Changes to a nanobody against 3-dehydroquinate dehydratase

The target is 3-dehydroquinate dehydratase from Thermotoga maritima.

Target sequence: MKVLVVNGPNLNMLGKRDKNIYGNFSHEDLVKMIEDWGRKNGVEVEVFQSNHEGKILDRLHRLDFDGLVINPGAFTHYSYAIRDALEIVKVPKVEVHISNIHRREEFRRRSVTAEVCDGQISGLGVYGYLLALEYIKKKLEELT

Starting nanobody, numbered sequentially along the chain: QVQLVESGGGVVQPGRSLRLSCAASGFTFSLYNMGWYRQAPGKQRELVARILMIVDFTNYADSVKGRFTISRDNSKNTMYLQMNSLKPEDTAVYYCAATSSPADLDRIDYWGQGTQVTVSS

A model of the two together, with the target as the first chain:
């Protein structure tokens, strides 16, 4: 089984936002953690990151995966293009956010993309990705 | 009452090794993310190494990768930093740090008092 993990805008800069803070948990560290999970669990995983809405759409449209974990970044709050693409994807889908979006500005508390996902995990840090993957694995095992 | 007590600092020549210890008490050690930070004079405090206890994951600053190793002994509630191939640039006060935050790993709940490491010929 194959699970796609999509990271939206600015997530390539995870752990690098402050020029004076080095060695923070990076996007490379996140990819390694997810890939390690995939190896331990016998699941093929792919991590795709883009700052470009259209590239995220094109990746989703390949429909070559059995489950989806998506952190849409800021697109969460206003991208109906991504929302509509997620609706085309008919496999188990979980939206994740590293930060607790409910501690943030009011406009960040709404997700237009989570409406078409199985659920949302927010505020549990990078562990949220592993929790989403465990849910998807469980669902896919039930479909067999 | 939470305490983080560092030990093992000192003055060493370049290329030598030191092992720092951080003894923790007053919280459930296995539930906290633990880390080593350092601050050189006139510089901002920076992350050196971190262990994510729940997911059992370690990460390192680029400047110390391959030279430093973070580890733990849960039976002693103690975290370690093995520092090999020390350079003058590693001279700093080293702080033990703990956070319960899963989402903001730099939001530190508890700091130790620090231990001085000086690397000079």
């Amino acid at each position: 089984m194959k699970v796609l993990v999509v990271n939206g805008p600015n997530l390539n800069m995870l752990g690098k936002r402050d020029k004076n803070i080095y060695g923070n948990f990076s996007h490379e560290d996140l990819v390694k953690m997810i890939e390690d999970w995939g190896r331990k669990n016998g699941v093929e995983v792919e991590v795709f990151q883009s700052n470009h809405e259209g590239k995220i759409l094109d990746r989703l449209h390949r429909l070559d995966f059995d489950g989806l974990v998506i952190n849409p970044g800021a697109f969460t709050h206003y991208s109906y293009a991504i929302r509509d693409a997620l609706e085309i994807v008919k496999v188990p889908k979980v939206e994740v956010h590293i930060s607790n979006i409910h501690r943030r500005e009011e406009f960040r508390r709404r997700s237009v993309t989570a409406e078409v996902c199985d659920g949302q995990i927010s505020g549990l840090g990078v562990y949220g990705y592993l929790l989403a993957l465990e849910y998807i694995k469980k669902k896919l095992e039930e479909l067999t | 009452q939470v305490q983080l007590v560092e030990s093992g600092g000192g003055v060493v020549q370049p290329g030598r090794s030191l092992r720092l210890s951080c003894a923790a008490s007053g919280f459930t050690f296995s539930l906290y993310n633990m880390g080593w930070y350092r601050q050189a004079p006139g510089k901002q405090r920076e992350l050196v190494a971190r262990i994510l206890m729940i997911v059992d994951f370690t990460n390192y600053a680029d400047s110390v990768k391959g030279r430093f190793t973070i580890s733990r002994d849960n039976s002693k509630n103690t975290m370690y930093l093995q520092m090999n191939s020390l350079k003058p640039e590693d001279t700093a006060v080293y702080y033990c740090a703990a956070t319960s935050s899963p989402a903001d790993l730099d939001r530190i709940d508890y700091w130790g008092q620090g231990t001085q490491v000086t690397v000079s010929s």

All structures and binding outcomes here are computational estimates, and none has been measured.

The first candidate, T99N+P102L+D106G, is predicted to strengthen binding and becomes the best design so far. The starting nanobody has no reliable placement on the target, whereas this one does, although its changed CDR3 residues make little contact. Leu102 grazes the target's Leu124, Gly125 and Val126, Gly106 just reaches target Tyr22, and Asn99 has no consistent partner. Removing a proline and adding a glycine may let the loop settle differently, but no single change can take the credit.

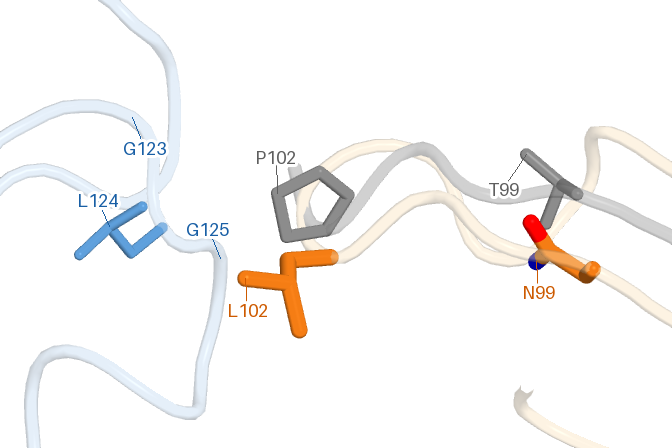
P102L and T99N near target Gly123, Leu124 and Gly125, with old side chains in gray, new ones in orange and target residues in blue. Each close-up shows one of several predicted models, with close polar atoms joined by dashes; a bond that most other predictions lack is treated as absent in the text.

R50L+I54Y+G106L is computed to be unfavorable and is dropped. Beforehand, Arg50 in CDR2 hydrogen-bonds to the backbone of target Asn24, and the binder's Ile54 rests against target Tyr127. Afterwards the nanobody can no longer be placed with confidence. A leucine side chain cannot replace the arginine's hydrogen bond, though the added bulk at 54 or 106 could matter as much.

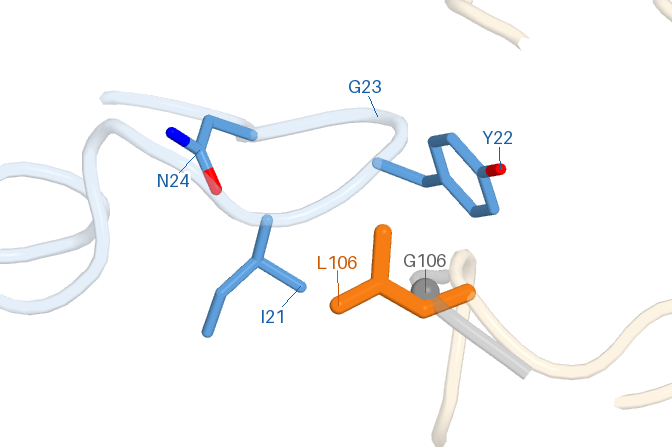
G106L beside target Ile21, Tyr22, Gly23 and Asn24.

L31N+T58S+G106D is far superior by the score, and all three changes are carried forward. Binder positions 31 and 58 have no lasting contact before or after, and Asp106 only skims target Tyr22 and Gly23. The new packing appears elsewhere, with the binder's Asn59 against target Phe25 and its Ala103 against target Leu124. That suggests a shift in how the nanobody sits, since the changed residues' own contacts do not explain the gain.

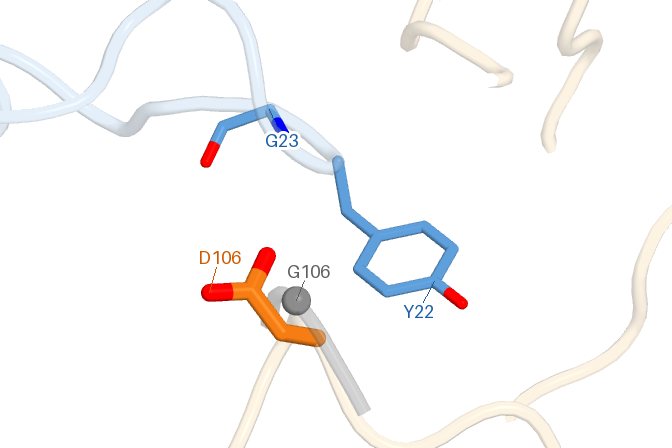
G106D next to target Tyr22 and Gly23.

With R50H+N59Y+A103V, predicted binding is about the same, so the changes are not kept. His50 gives up the arginine's light contacts, and Val103 meets target Leu124 as alanine did. Tyr59 still lies against target Phe25 and Asp29 but lacks the asparagine's hydrogen bonds to Asp29 and the Asn24 backbone. New contacts may compensate, including binder Phe57 against target Asp36 and a hydrogen bond from binder Asp106 to target Asn24.

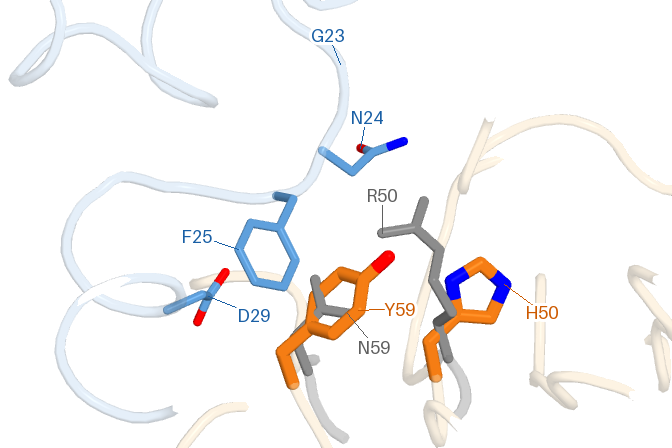
N59Y and R50H with target Gly23, Asn24, Phe25 and Asp29.

I54Y+N59M+L102F is predicted to weaken binding and is set aside. Met59 keeps contact with target Phe25, but its nonpolar side chain drops the hydrogen bonds to Asn24 and Asp29. Tyr54 only brushes target Tyr127, where isoleucine was well seated. Phe102 reaches target Leu124 as well as Tyr127, while the binder's Ala103 and Val55, respectively, lose those partners. These losses apparently outweigh new hydrogen bonds elsewhere to target Tyr22 and Tyr127.

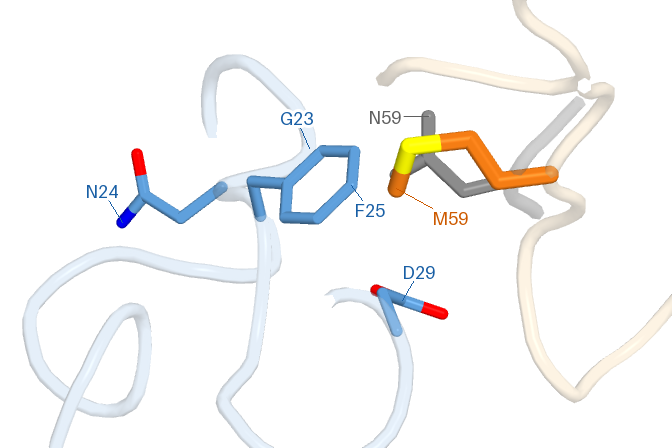
N59M among target Gly23, Asn24, Phe25 and Asp29.

I54L+V55S+D106G is computed to be slightly favorable, making it the best design so far. Leu54 preserves the aliphatic contact with target Tyr127. Position 55 trades valine's packing against target Tyr127 and Leu130 for a hydrogen bond to Lys40, made through the serine's backbone. Gly106 stays in light contact with target Tyr22 and Gly23. Elsewhere, the binder's Tyr37 and Arg50 gain hydrogen bonds to the Tyr22 backbone, and its Asn33 gains one to Tyr127. The same bonds appeared in the previous candidate, so they do not ensure a gain.

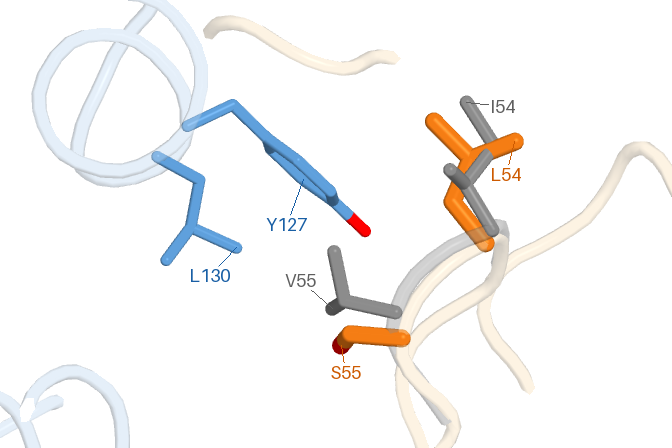
V55S and I54L alongside target Tyr127 and Leu130.

N59H, on its own, is predicted to strengthen binding and is adopted. Like the asparagine, His59 in CDR2 sits against target Phe25 and Asp29 and hydrogen-bonds to Asp29. The gain belongs to this change, yet the unchanged partners do not explain it. Plausibly the imidazole offers a broader surface to the phenyl ring while still donating a hydrogen bond to the carboxylate.

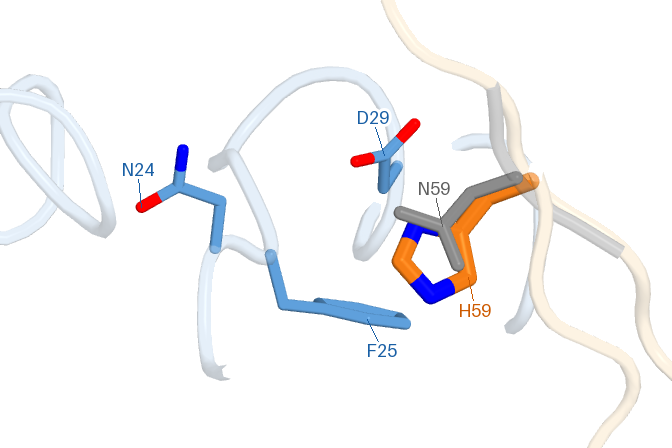
N59H with target Asn24, Phe25 and Asp29.

By the score, H59I+L102I+L105V is far inferior, and it is discarded. Ile59 retains target Phe25 but has no polar group to offer Asp29 and loses that contact. In CDR3, Ile102 still meets target Tyr127, and Val105 touches Tyr127 in addition to Phe25. The bond from binder Ser55 to target Lys40 also disappears. Lost polar contacts are one likely cost, and two β-branched residues may also strain the loop.

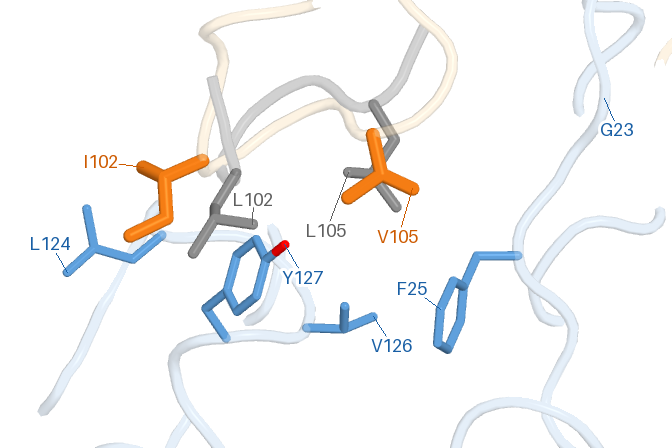
L105V and L102I near target Phe25, Leu124, Val126 and Tyr127.

L54N+S55V+H59N is computed to be roughly neutral, and the best design so far stands. Asn54 lets go of target Tyr127, but Val55 picks up Leu130 while keeping its backbone bond to Lys40. The neighboring binder Asp56 forms a salt bridge with that lysine, and Asn59 adds a hydrogen bond to the target's Asn24 backbone. These gains may offset giving up the leucine and histidine.

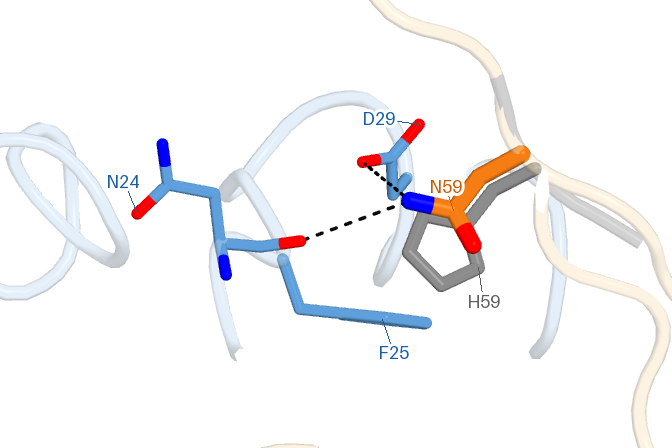
H59N beside target Asn24, Phe25 and Asp29.

H59N+L102F+G106N is inferior by the score and is not retained. Asn59 keeps the histidine's partners and again bonds to target Asn24, and Phe102 stays on target Tyr127. Where glycine made only glancing contact, Asn106 hydrogen-bonds to target Asn20 and leans on Tyr22. Nothing in these contacts accounts for the decline, although undoing the favorable N59H may contribute.

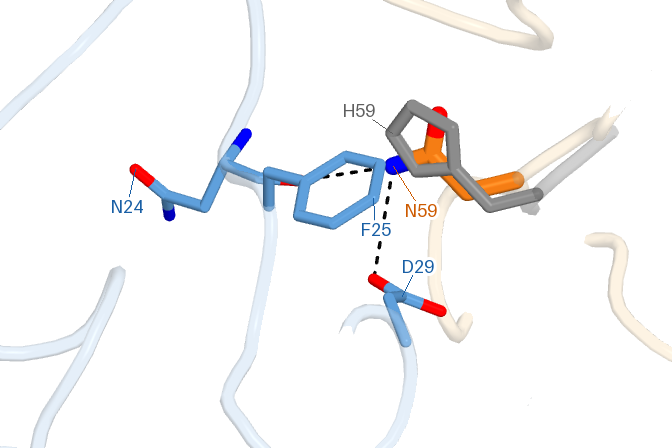
H59N and the target's Asn24, Phe25 and Asp29.

L54E+H59M+L102W is predicted to weaken binding greatly and is rejected. Glu54 remains against target Tyr127, but it puts a charge where leucine offered a hydrocarbon surface. Met59 lies on target Phe25 and Asp29 without the hydrogen bond, and Trp102 spreads from target Tyr127 onto Val126. Partly burying carboxylates without polar partners could cost more than the extra packing returns.

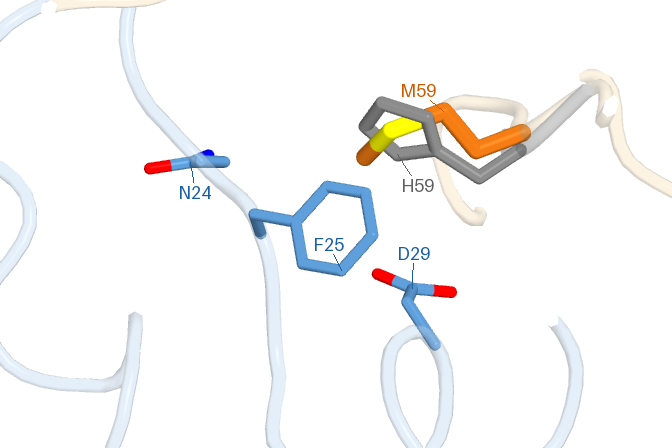
H59M near target Asn24, Phe25 and Asp29.

G106D alone is computed to be strongly unfavorable, so glycine stays. Gly106 just brushes target Asn20, Tyr22 and Gly23, whereas Asp106 presses against Tyr22. The binder's Tyr37 then loses its own packing on Tyr22, and its Phe57 and His59 lose theirs on target Asp29. The added side chain seems to nudge the whole interface out of position. The same change was part of a large gain earlier, so either its effect depends on the surrounding sequence or its companions outweighed it there.

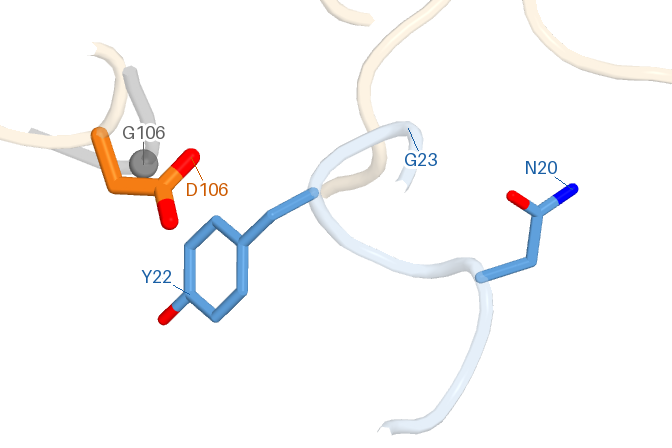
G106D with target Asn20, Tyr22 and Gly23.

L54R+H59N+G106D comes out far inferior by the score and goes no further. Arg54 scarcely reaches target Tyr127, Asn59 bonds to the target's Asn24 backbone instead of Asp29, and Asp106 only grazes target Gly23. Target Tyr22 loses its packing with the binder's Tyr37 and Trp111, along with its backbone bond to Arg50. This resembles the disturbance from G106D alone, though the other changes may share the blame.

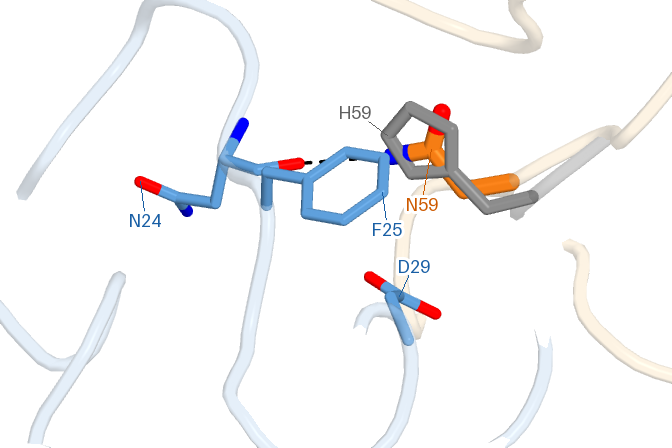
H59N shown with target Asn24, Phe25 and Asp29.

L102F leaves predicted binding essentially unchanged, and leucine is kept. Phe102 holds on to target Tyr127 and extends to Leu124. The binder's Leu52 and Ile108 also gain packing against target Phe25 and Tyr22, respectively, and its Gly106 backbone bonds to target Asn20. The extra contacts bring no clear benefit, which suggests that leucine already supplies the hydrophobic surface needed here.

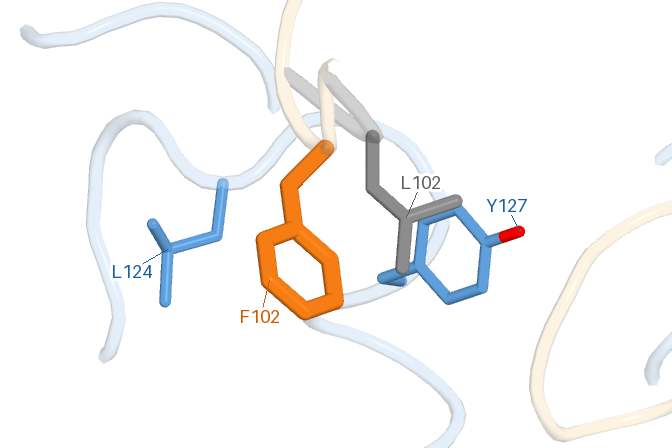
L102F next to target Leu124 and Tyr127.

The best design overall carries L31N+I54L+V55S+T58S+N59H+T99N+P102L+D106G. It is far superior to the start by the score, and its interface is predicted with moderate confidence.

Final sequence: QVQLVESGGGVVQPGRSLRLSCAASGFTFSNYNMGWYRQAPGKQRELVARILMLSDFSHYADSVKGRFTISRDNSKNTMYLQMNSLKPEDTAVYYCAANSSLADLGRIDYWGQGTQVTVSS

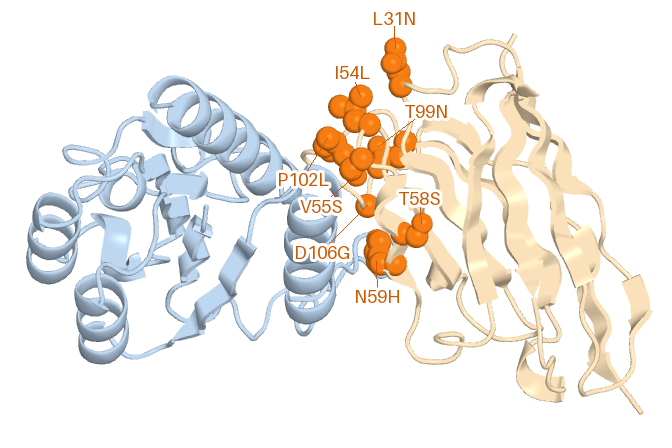
The whole final complex, with the target in pale blue, the binder in pale orange and the side chains that differ from the start as orange spheres.

The predictions favor a binder that surrounds the target's Tyr22, Phe25 and Tyr127 and anchors that packing with polar contacts. The nanobody's framework residues Tyr37, Arg45 and Trp111 gather around Tyr22, while its Tyr37 and Arg50 hydrogen-bond to that target loop's backbone. Its Phe57, His59 and Leu105 cover Phe25, with Phe57 also lying along the target helix at Asp29, Lys32 and Met33. Further support comes from binder Ala103 on target Leu124, the Ser55 backbone on target Lys40, and a salt bridge from Lys65 to target Glu28, although Lys65 also sits near the like charge of target Lys32.

The clearest computed preferences in the binder, each isolated by a single change, are histidine at 59, which combines a ring with a hydrogen bond to target Asp29, and glycine over aspartate at 106 in the final setting. Leucines at 54 and 102 suit target Tyr127, and phenylalanine does about as well at 102. The predictions also argue against charged residues or tyrosine at 54, and methionine or isoleucine at 59, though those appear only alongside other changes. Added bulk or extra contacts are not in themselves enough to improve predicted binding.